# Nanobody replacements against a bacterial DUF1330 domain-containing protein

Target sequence: MAAYFIVDIEVNDPQMYEEYRKLVGPTLERYGGKFLARGGATETIEGDWRPKRLVMLEFEDADQFKRWYYSPEYSEAREIRFKASSARAILVEGIVEGI

Starting nanobody: QVQLVESGGGMVQPGGSLRLSCAASGFTFRYYVMSWVRRAPGKGPEWVSTIMGPEGTTYYADSVKGRFTISRDNAKNTLYLQMNSLKPEDTALYYCARGGYPPYDLRLYDHWGQGTQVTVSS

In silico complex, binder last:
Amino acid sequence: MAAYFIVDIEVNDPQMYEEYRKLVGPTLERYGGKFLARGGATETIEGDWRPKRLVMLEFEDADQFKRWYYSPEYSEAREIRFKASSARAILVEGIVEGI
Amino acid sequence: QVQLVESGGGMVQPGGSLRLSCAASGFTFRYYVMSWVRRAPGKGPEWVSTIMGPEGTTYYADSVKGRFTISRDNAKNTLYLQMNSLKPEDTALYYCARGGYPPYDLRLYDHWGQGTQVTVSS
């Protein structure tokens, strides 16, 4: 079943974060990740959650997400993101359908 | 510079226990997959156990399930392996390694320690 990586990012160093952004795309292409949202506008409908920069990624399944997230390629990019920003992130399992 | 330094090996009788430690530095430890891999005399490397970051999900080779417990202290950048009910076949050089996913694929491990020797004999 598909897996969704949802990240709420607060960018602290925009210049360094842009360096990260240049690196992440090729890693996602290699490991089959797709952007579903990439810092688009958000509107709070209920509660008090106000995301700073919301990113949503889709992977074929949770195993494929883990192959990407823990890959050498993404790990190098991820260290830059840690220096440039803070984030809260989750992996969400999609609905079960016949594939 | 990524560094992994193992300690805690030694000689122990069958049925005994040892606790291995691995001090990590040069990377954001809590977010990396960390594993123990062993190499017995005359044999190739064998994956032993993995702990994922940061949720801490653990995986074990069948040969060590129920006897070994992997853990990590992310505040101290330290990986541990508690080894109980040790057998002669556990005799090996034990390596701390930083890996990828799936954890049993040793080709995905990019940094290794020097290893610590565990010897189980009467």
């Amino acid at each position: 079943m598909a897996a969704y990586f949802i990240v709420d990012i607060e960018v602290n160093d925009p210049q360094m974060y842009e360096e990260y952004r240049k690196l992440v795309g090729p890693t996602l292409e290699r490991y089959g990740g797709k952007f579903l949202a990439r810092g688009g506008a958000t509107e709070t409908i209920e509660g008090d959650w106000r995301p700073k920069r919301l990113v949503m990624l889709e992977f074929e399944d949770a195993d494929q997400f883990k192959r990407w997230y823990y890959s050498p390629e993404y790990s190098e990019a991820r260290e830059i993101r840690f220096k440039a920003s803070s984030a809260r992130a989750i992996l969400v399992e999609g609905i079960v359908e016949g594939i | 510079q990524v560094q992994l330094v193992e300690s805690g090996g030694g000689m122990v009788q069958p049925g005994g226990s040892l606790r291995l430690s691995c001090a990590a530095s040069g990377f954001t430890f809590r977010y990396y997959v960390m594993s123990w891999v062993r190499r017995a005399p005359g044999k190739g490397p064998e994956w032993v156990s993995t702990i994922m970051g940061p949720e801490g999900t653990t995986y074990y080779a069948d040969s060590v399930k129920g006897r070994f417990t992997i853990s990590r202290d992310n505040a101290k950048n330290t990986l541990y392996l508690q080894m109980n009910s040790l057998k002669p076949e556990d005799t090996a050089l034990y390596y701390c390694a930083r890996g990828g996913y799936p954890p049993y694929d040793l080709r995905l491990y990019d940094h290794w320690g020097q290893g610590t020797q565990v010897t189980v004999s009467s």

All structures and binding effects here are computed rather than measured, and they could be mistaken.

## The binder's CDR3 and CDR1 loops

Problem: The binder's CDR3 Tyr101 hydrogen-bonds to target Asp63 and packs against Asp63, Lys66 and Arg67. True or false: Y101N would outperform the starting design?

Solution: False, it is predicted to bind far worse, so the start remains the working design. No reliable pose emerges. Asparagine can hydrogen-bond, but is probably too short to cover the surface the ring occupies.

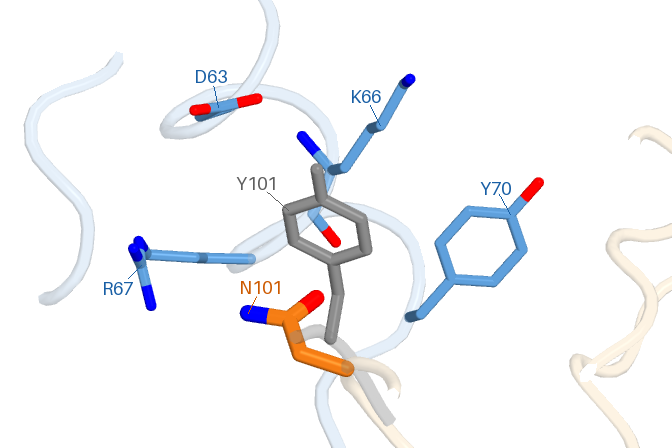
Y101N laid onto the earlier pose, with the old side chain gray, the new one orange, and target Asp63, Lys66, Arg67 and Tyr70 blue. Here and below, any dashes link polar atoms that lie close in one sampled model; the text goes by what most predictions agree on, which may be fewer bonds.

Problem: The binder's CDR1 Tyr31 rests against target Phe82. How does Y31H change binding?

Solution: It leaves predicted binding about as is, and Tyr31 stays. His31 packs against target Glu79 and Phe82 and hydrogen-bonds to Glu79, with a backbone hydrogen bond to Arg78. Binder Pro102 gains packing against target Arg67, but binder Thr28 loses its hold on Glu79 and Phe82. The gains and losses may cancel.

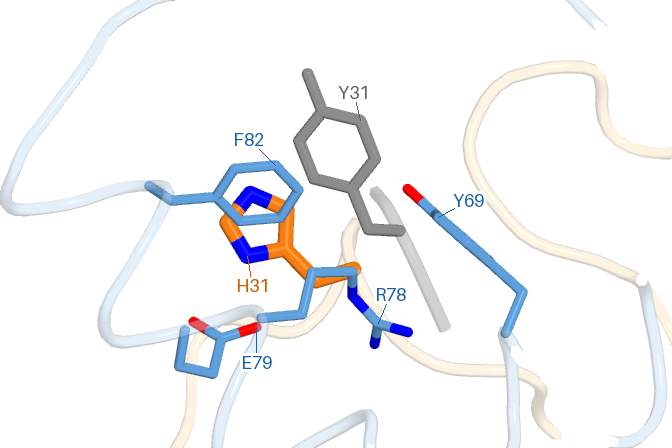
Y31H with target Tyr69, Arg78, Glu79 and Phe82.

Problem: Y31F removes the hydroxyl from that same ring beside target Phe82. Before it goes on an order sheet, does it hurt binding?

Solution: No, it is essentially neutral in the prediction and is not kept. Phe31 still meets Phe82, suggesting that the hydroxyl contributes little.

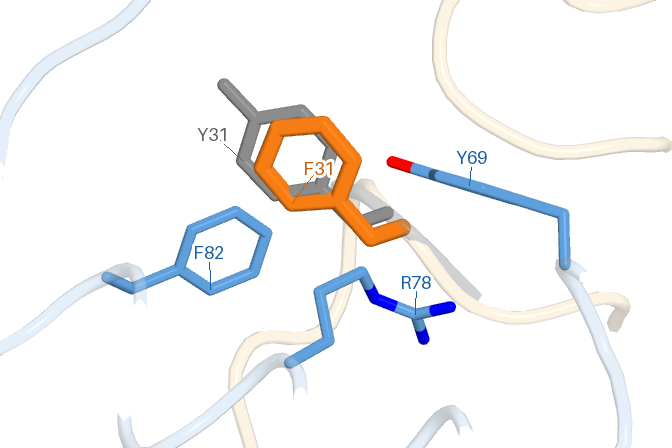
Y31F with target Tyr69, Arg78 and Phe82.

Problem: The binder's CDR1 Thr28 makes backbone and side-chain hydrogen bonds to target Glu79 and lies against Phe82. Does T28D outperform the working design?

Solution: No, it is predicted to underperform badly and is dropped. The mutant cannot be placed with confidence. Aspartate would put a negative charge beside Glu79, so repulsion is a plausible cause.

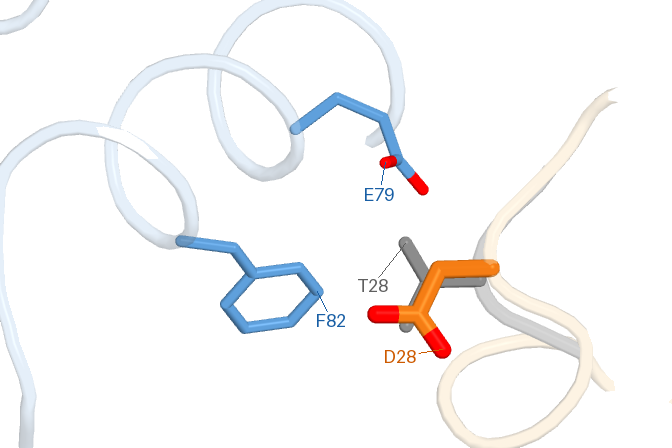
T28D laid onto the earlier pose, with target Glu79 and Phe82.

Problem: Y101K puts lysine in place of the binder's ring against target Asp63, Lys66 and Arg67. Does it weaken or strengthen the association?

Solution: It greatly weakens the predicted association, and Tyr101 stays. No dependable pose is found. Lysine could pair with Asp63, but it lacks a flat ring and may be repelled by Lys66 and Arg67.

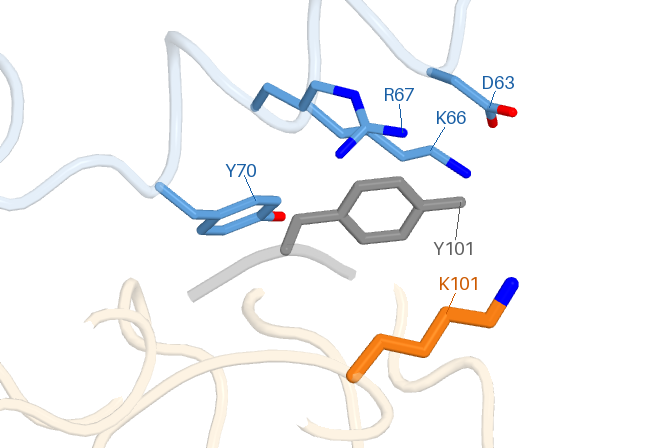
Y101K laid onto the earlier pose, with target Asp63, Lys66, Arg67 and Tyr70.

Problem: Binder Thr28 engages target Glu79 and Phe82, while CDR3 Pro102 grazes target Arg67. True or false: T28H with P102W would outperform the working design?

Solution: False, the pair is expected to bind far worse and is discarded. Its placement is uncertain. Either larger side chain might crowd the interface, and losing proline might loosen CDR3, but the effects cannot be separated.

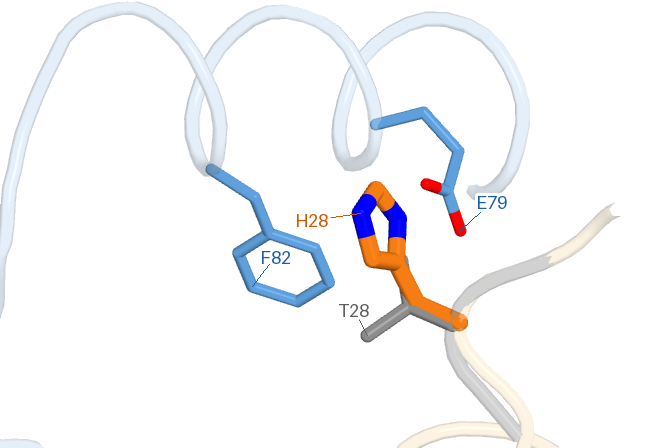
T28H laid onto the earlier pose, with target Glu79 and Phe82.

## Around target Lys66 and Pro72

Problem: The binder's CDR1 Tyr32 packs against target Ser75 and Glu79 and hydrogen-bonds to Glu79. Its CDR2 Met52 leans on target Tyr70. How do Y32S and M52E together change binding?

Solution: They boost predicted binding, and both enter the working design. Ser32 only brushes target Tyr70 and Arg78, while Glu52 packs against target Lys66 and forms a salt bridge with it. That charge pair may outweigh the lost contacts, although neither replacement is tested alone.

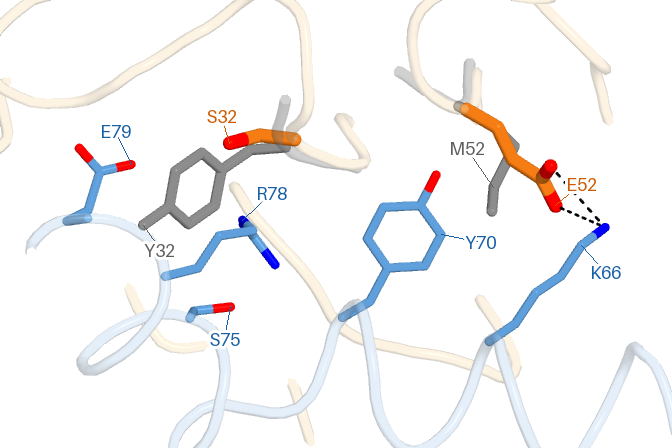
Y32S and M52E with target Lys66, Tyr70, Ser75, Arg78 and Glu79.

Problem: In the binder's CDR3, Tyr101 covers target Asp63, Lys66 and Arg67, and Leu108 just reaches target Pro72. Would ordering Y101R with L108M cost any binding?

Solution: Yes, predicted binding suffers severely, and neither is kept. There is no trustworthy pose. Arginine beside the target's positive charges is the likelier culprit, given the other losses at position 101, but Met108 may contribute.

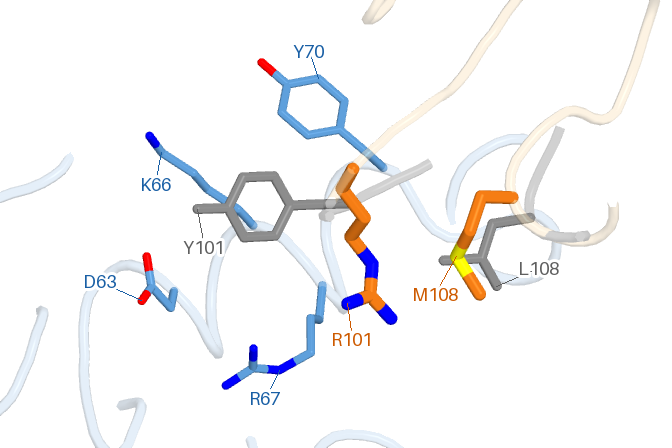
Y101R and L108M laid onto the earlier pose, with target Asp63, Lys66, Arg67 and Tyr70.

Problem: Y101Q offers target Asp63, Lys66 and Arg67 a neutral amide in place of the binder's tyrosine ring. Does this mutant outperform the working design?

Solution: No, it falls far short in the prediction and is set aside. It finds no convincing pose. Glutamine is longer than asparagine and carries no charge, so its failure suggests that the ring, perhaps with its hydroxyl, is what matters.

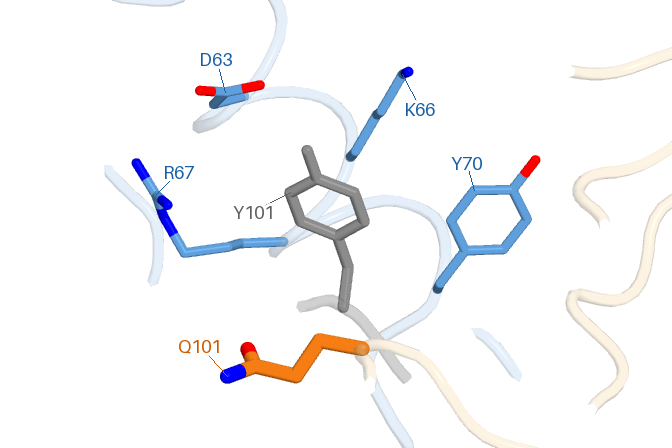
Y101Q laid onto the earlier pose, with target Asp63, Lys66, Arg67 and Tyr70.

Problem: The binder's CDR3 Asp110 makes only glancing contact with target Pro72. Does D110F weaken or strengthen the association?

Solution: It strengthens the computed association and joins the working design. Phe110 packs against target Pro72 and Ser75. Aromatic rings often sit well against proline, which probably explains the gain, even though binder Arg98 now lies near the like charge of target Arg78.

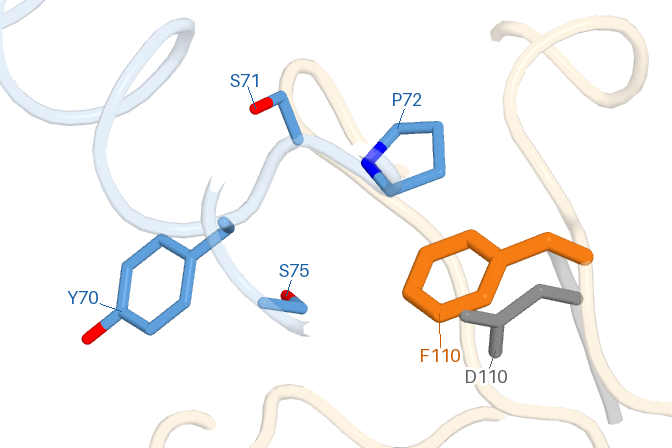
D110F with target Tyr70, Ser71, Pro72 and Ser75.

## Around target Glu79

Problem: Binder Thr28 bonds to target Glu79 and touches Phe82, while CDR3 Gly99 skims target Tyr70. True or false: T28K with G99F would outperform the working design?

Solution: False, modelled binding is far worse, and both are dropped. Lys28 keeps the backbone bond and packs against Glu79 and Phe82, but loses the side-chain hydrogen bond. Phe99 still hardly meets Tyr70. The lost bond, or strain from replacing a flexible glycine, could be responsible.

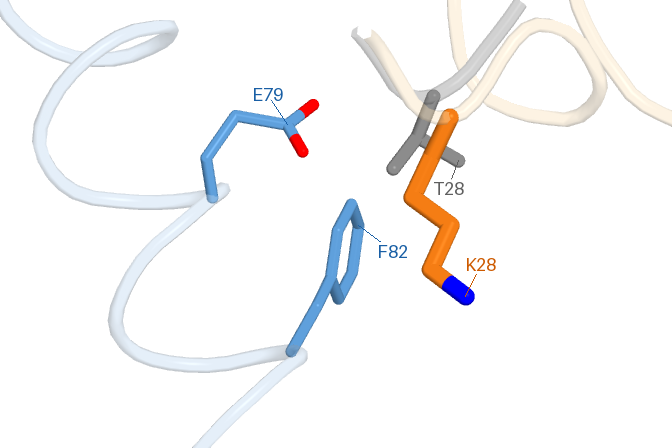
T28K with target Glu79 and Phe82.

Problem: Binder Thr28 sits against target Glu79 and Phe82, and binder Phe110 against target Pro72 and Ser75. How does T28S with F110H change binding?

Solution: It erodes predicted binding and is not adopted. Ser28 preserves threonine's contacts, His110 packs against Pro72 alone, and binder Arg98 gains a salt bridge to Glu79. The smaller, more polar ring at 110 may be the cause, though serine could share the blame.

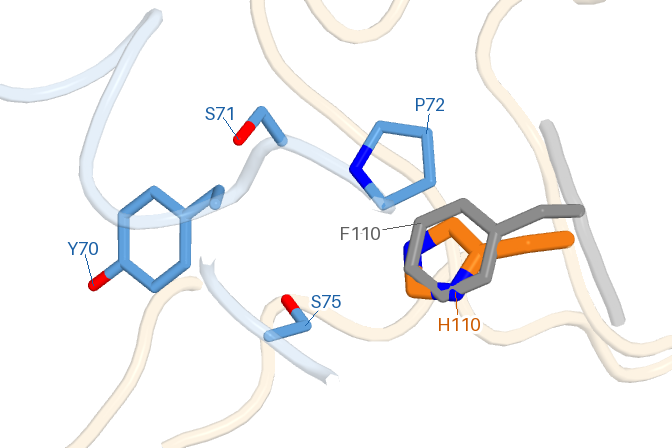
F110H with target Tyr70, Ser71, Pro72 and Ser75.

Problem: The binder's CDR1 Phe27 scarcely contacts target Glu79. Before F27K is ordered, does it hurt binding?

Solution: Yes, binding is predicted to suffer greatly, so Phe27 stays. No reliable pose results, which so faint a contact does not explain. This phenylalanine often tucks into the nanobody's own fold, and lysine may unsettle CDR1.

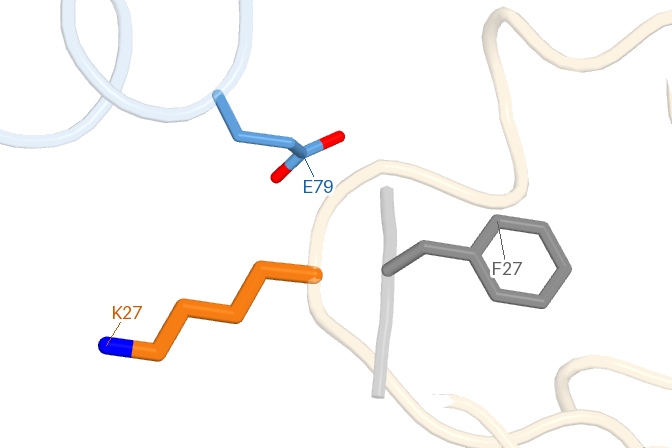
F27K laid onto the earlier pose, with target Glu79.

## The target surface from Lys66 to Pro72

Problem: The binder's CDR1 Val33 packs against target Tyr70. Does V33L outperform the working design?

Solution: Yes, it is predicted to outperform it and is carried forward. Leu33 meets the same Tyr70, so no new partner explains the gain. The longer hydrophobic side chain may fit the ring more snugly.

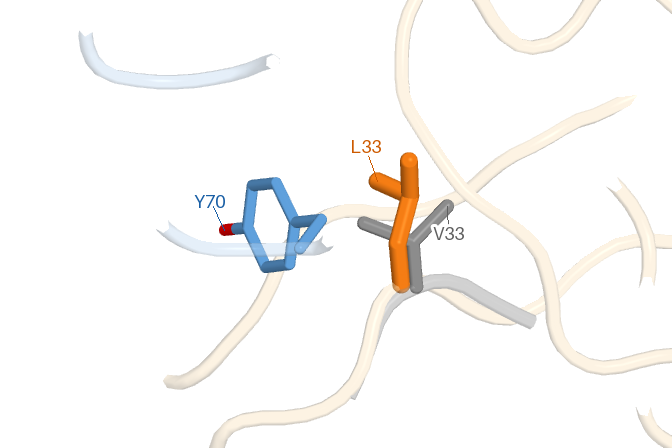
V33L with target Tyr70.

Problem: Binder Phe110 now rests on target Pro72. Does F110D, which restores the starting residue, weaken or strengthen the association?

Solution: It weakens the modelled association, and Phe110 remains. Asp110 only grazes Pro72. Binder Arg98 is no longer close to target Arg78, but that relief apparently fails to repay the lost aromatic packing.

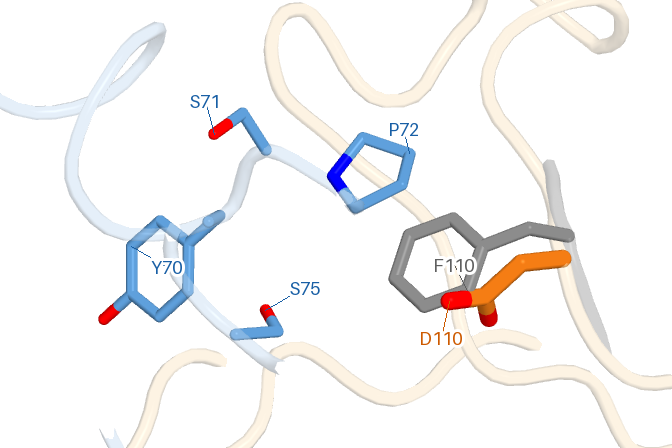
F110D with target Tyr70, Ser71, Pro72 and Ser75.

Problem: The binder's CDR2 Tyr59 lightly touches target Lys66. True or false: Y59N would outperform the working design?

Solution: False, the two roughly tie in the prediction, and Tyr59 stays. Asn59 has no persistent target contact, while binder Gly53 gains a backbone hydrogen bond to target Tyr70. Position 59 seems peripheral.

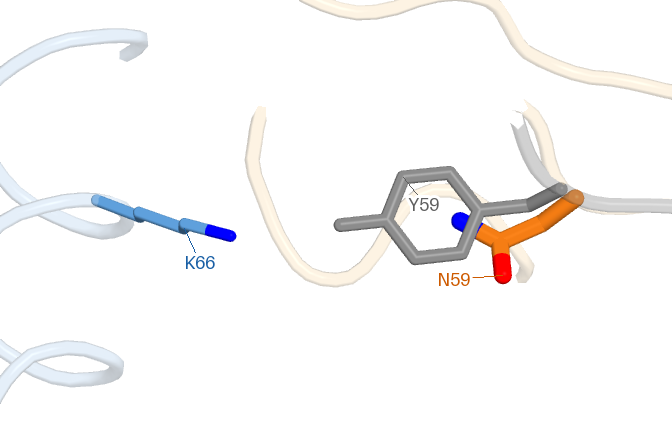
Y59N with target Lys66.

Problem: Y59D puts a negative charge where the binder's tyrosine brushes target Lys66. How does it change binding?

Solution: It leaves expected binding about the same and is not kept. Asp59 makes no lasting target contact, and binder Gly53 again gains its backbone bond to target Tyr70. Aspartate is probably too distant to pair with Lys66.

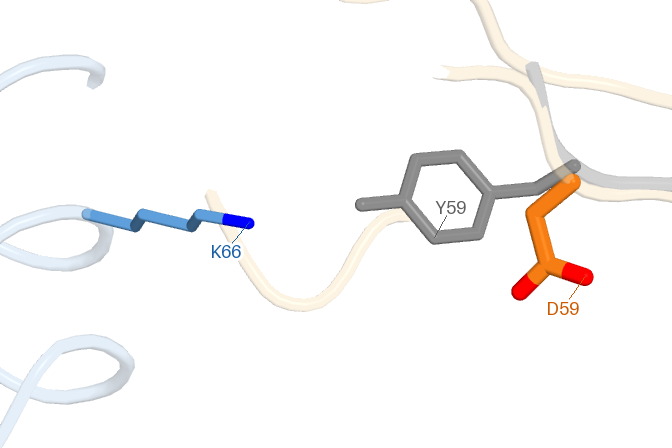
Y59D with target Lys66.

Problem: In the binder's CDR3, Gly100 just reaches target Tyr70 and Phe110 covers target Pro72. Would ordering G100T with F110M mean giving up binding?

Solution: Yes, predicted binding suffers heavily, and both are rejected. The nanobody adopts a different pose, with Thr100 hydrogen-bonded to the target's Tyr31 and Glu73, and Met110 against target Pro72 and Glu73. Replacing glycine may reshape the loop, but losing the ring could also matter.

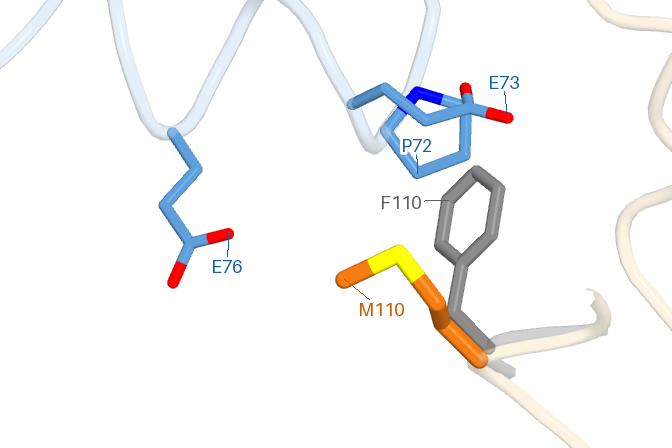
F110M with target Pro72, Glu73 and Glu76, the old binder laid onto the new pose.

## The whole interface

The best design carries Y32S, V33L, M52E and D110F. It is predicted to bind far better than the start, with a confidently modelled interface.

Final sequence: QVQLVESGGGMVQPGGSLRLSCAASGFTFRYSLMSWVRRAPGKGPEWVSTIEGPEGTTYYADSVKGRFTISRDNAKNTLYLQMNSLKPEDTALYYCARGGYPPYDLRLYFHWGQGTQVTVSS

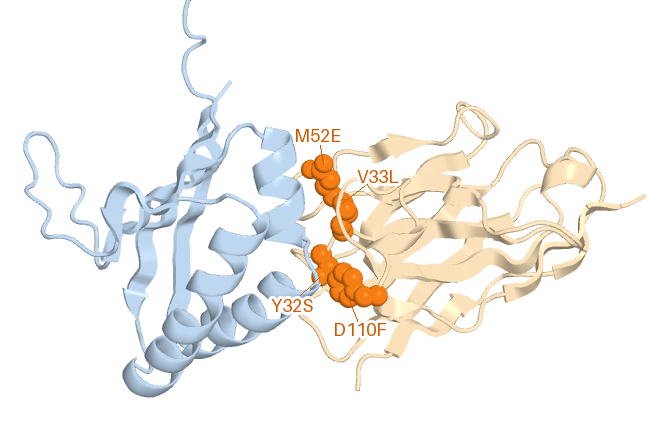
The final complex, with the target pale blue, the binder pale orange and side chains that differ from the start as orange spheres.

The predictions favor tyrosine at binder position 101, where it hydrogen-bonds to target Asp63 and packs along Lys66 and Arg67. They also favor phenylalanine at 110 against target Pro72, and leucine over valine at 33 against target Tyr70. Glutamate at 52 pairs with target Lys66, though its benefit is seen only alongside serine at 32. A small hydroxyl side chain appears to suit position 28 beside target Glu79. Position 31 accepts tyrosine, phenylalanine or histidine against target Phe82, and position 59 tolerates both replacements tried.

They argue against amides or positive charges at binder position 101, aspartate at 28 or 110, and lysine at 27. Large side chains at 28 and replacements of binder Gly99, Gly100 or Pro102 also look risky, although that evidence comes only from paired replacements.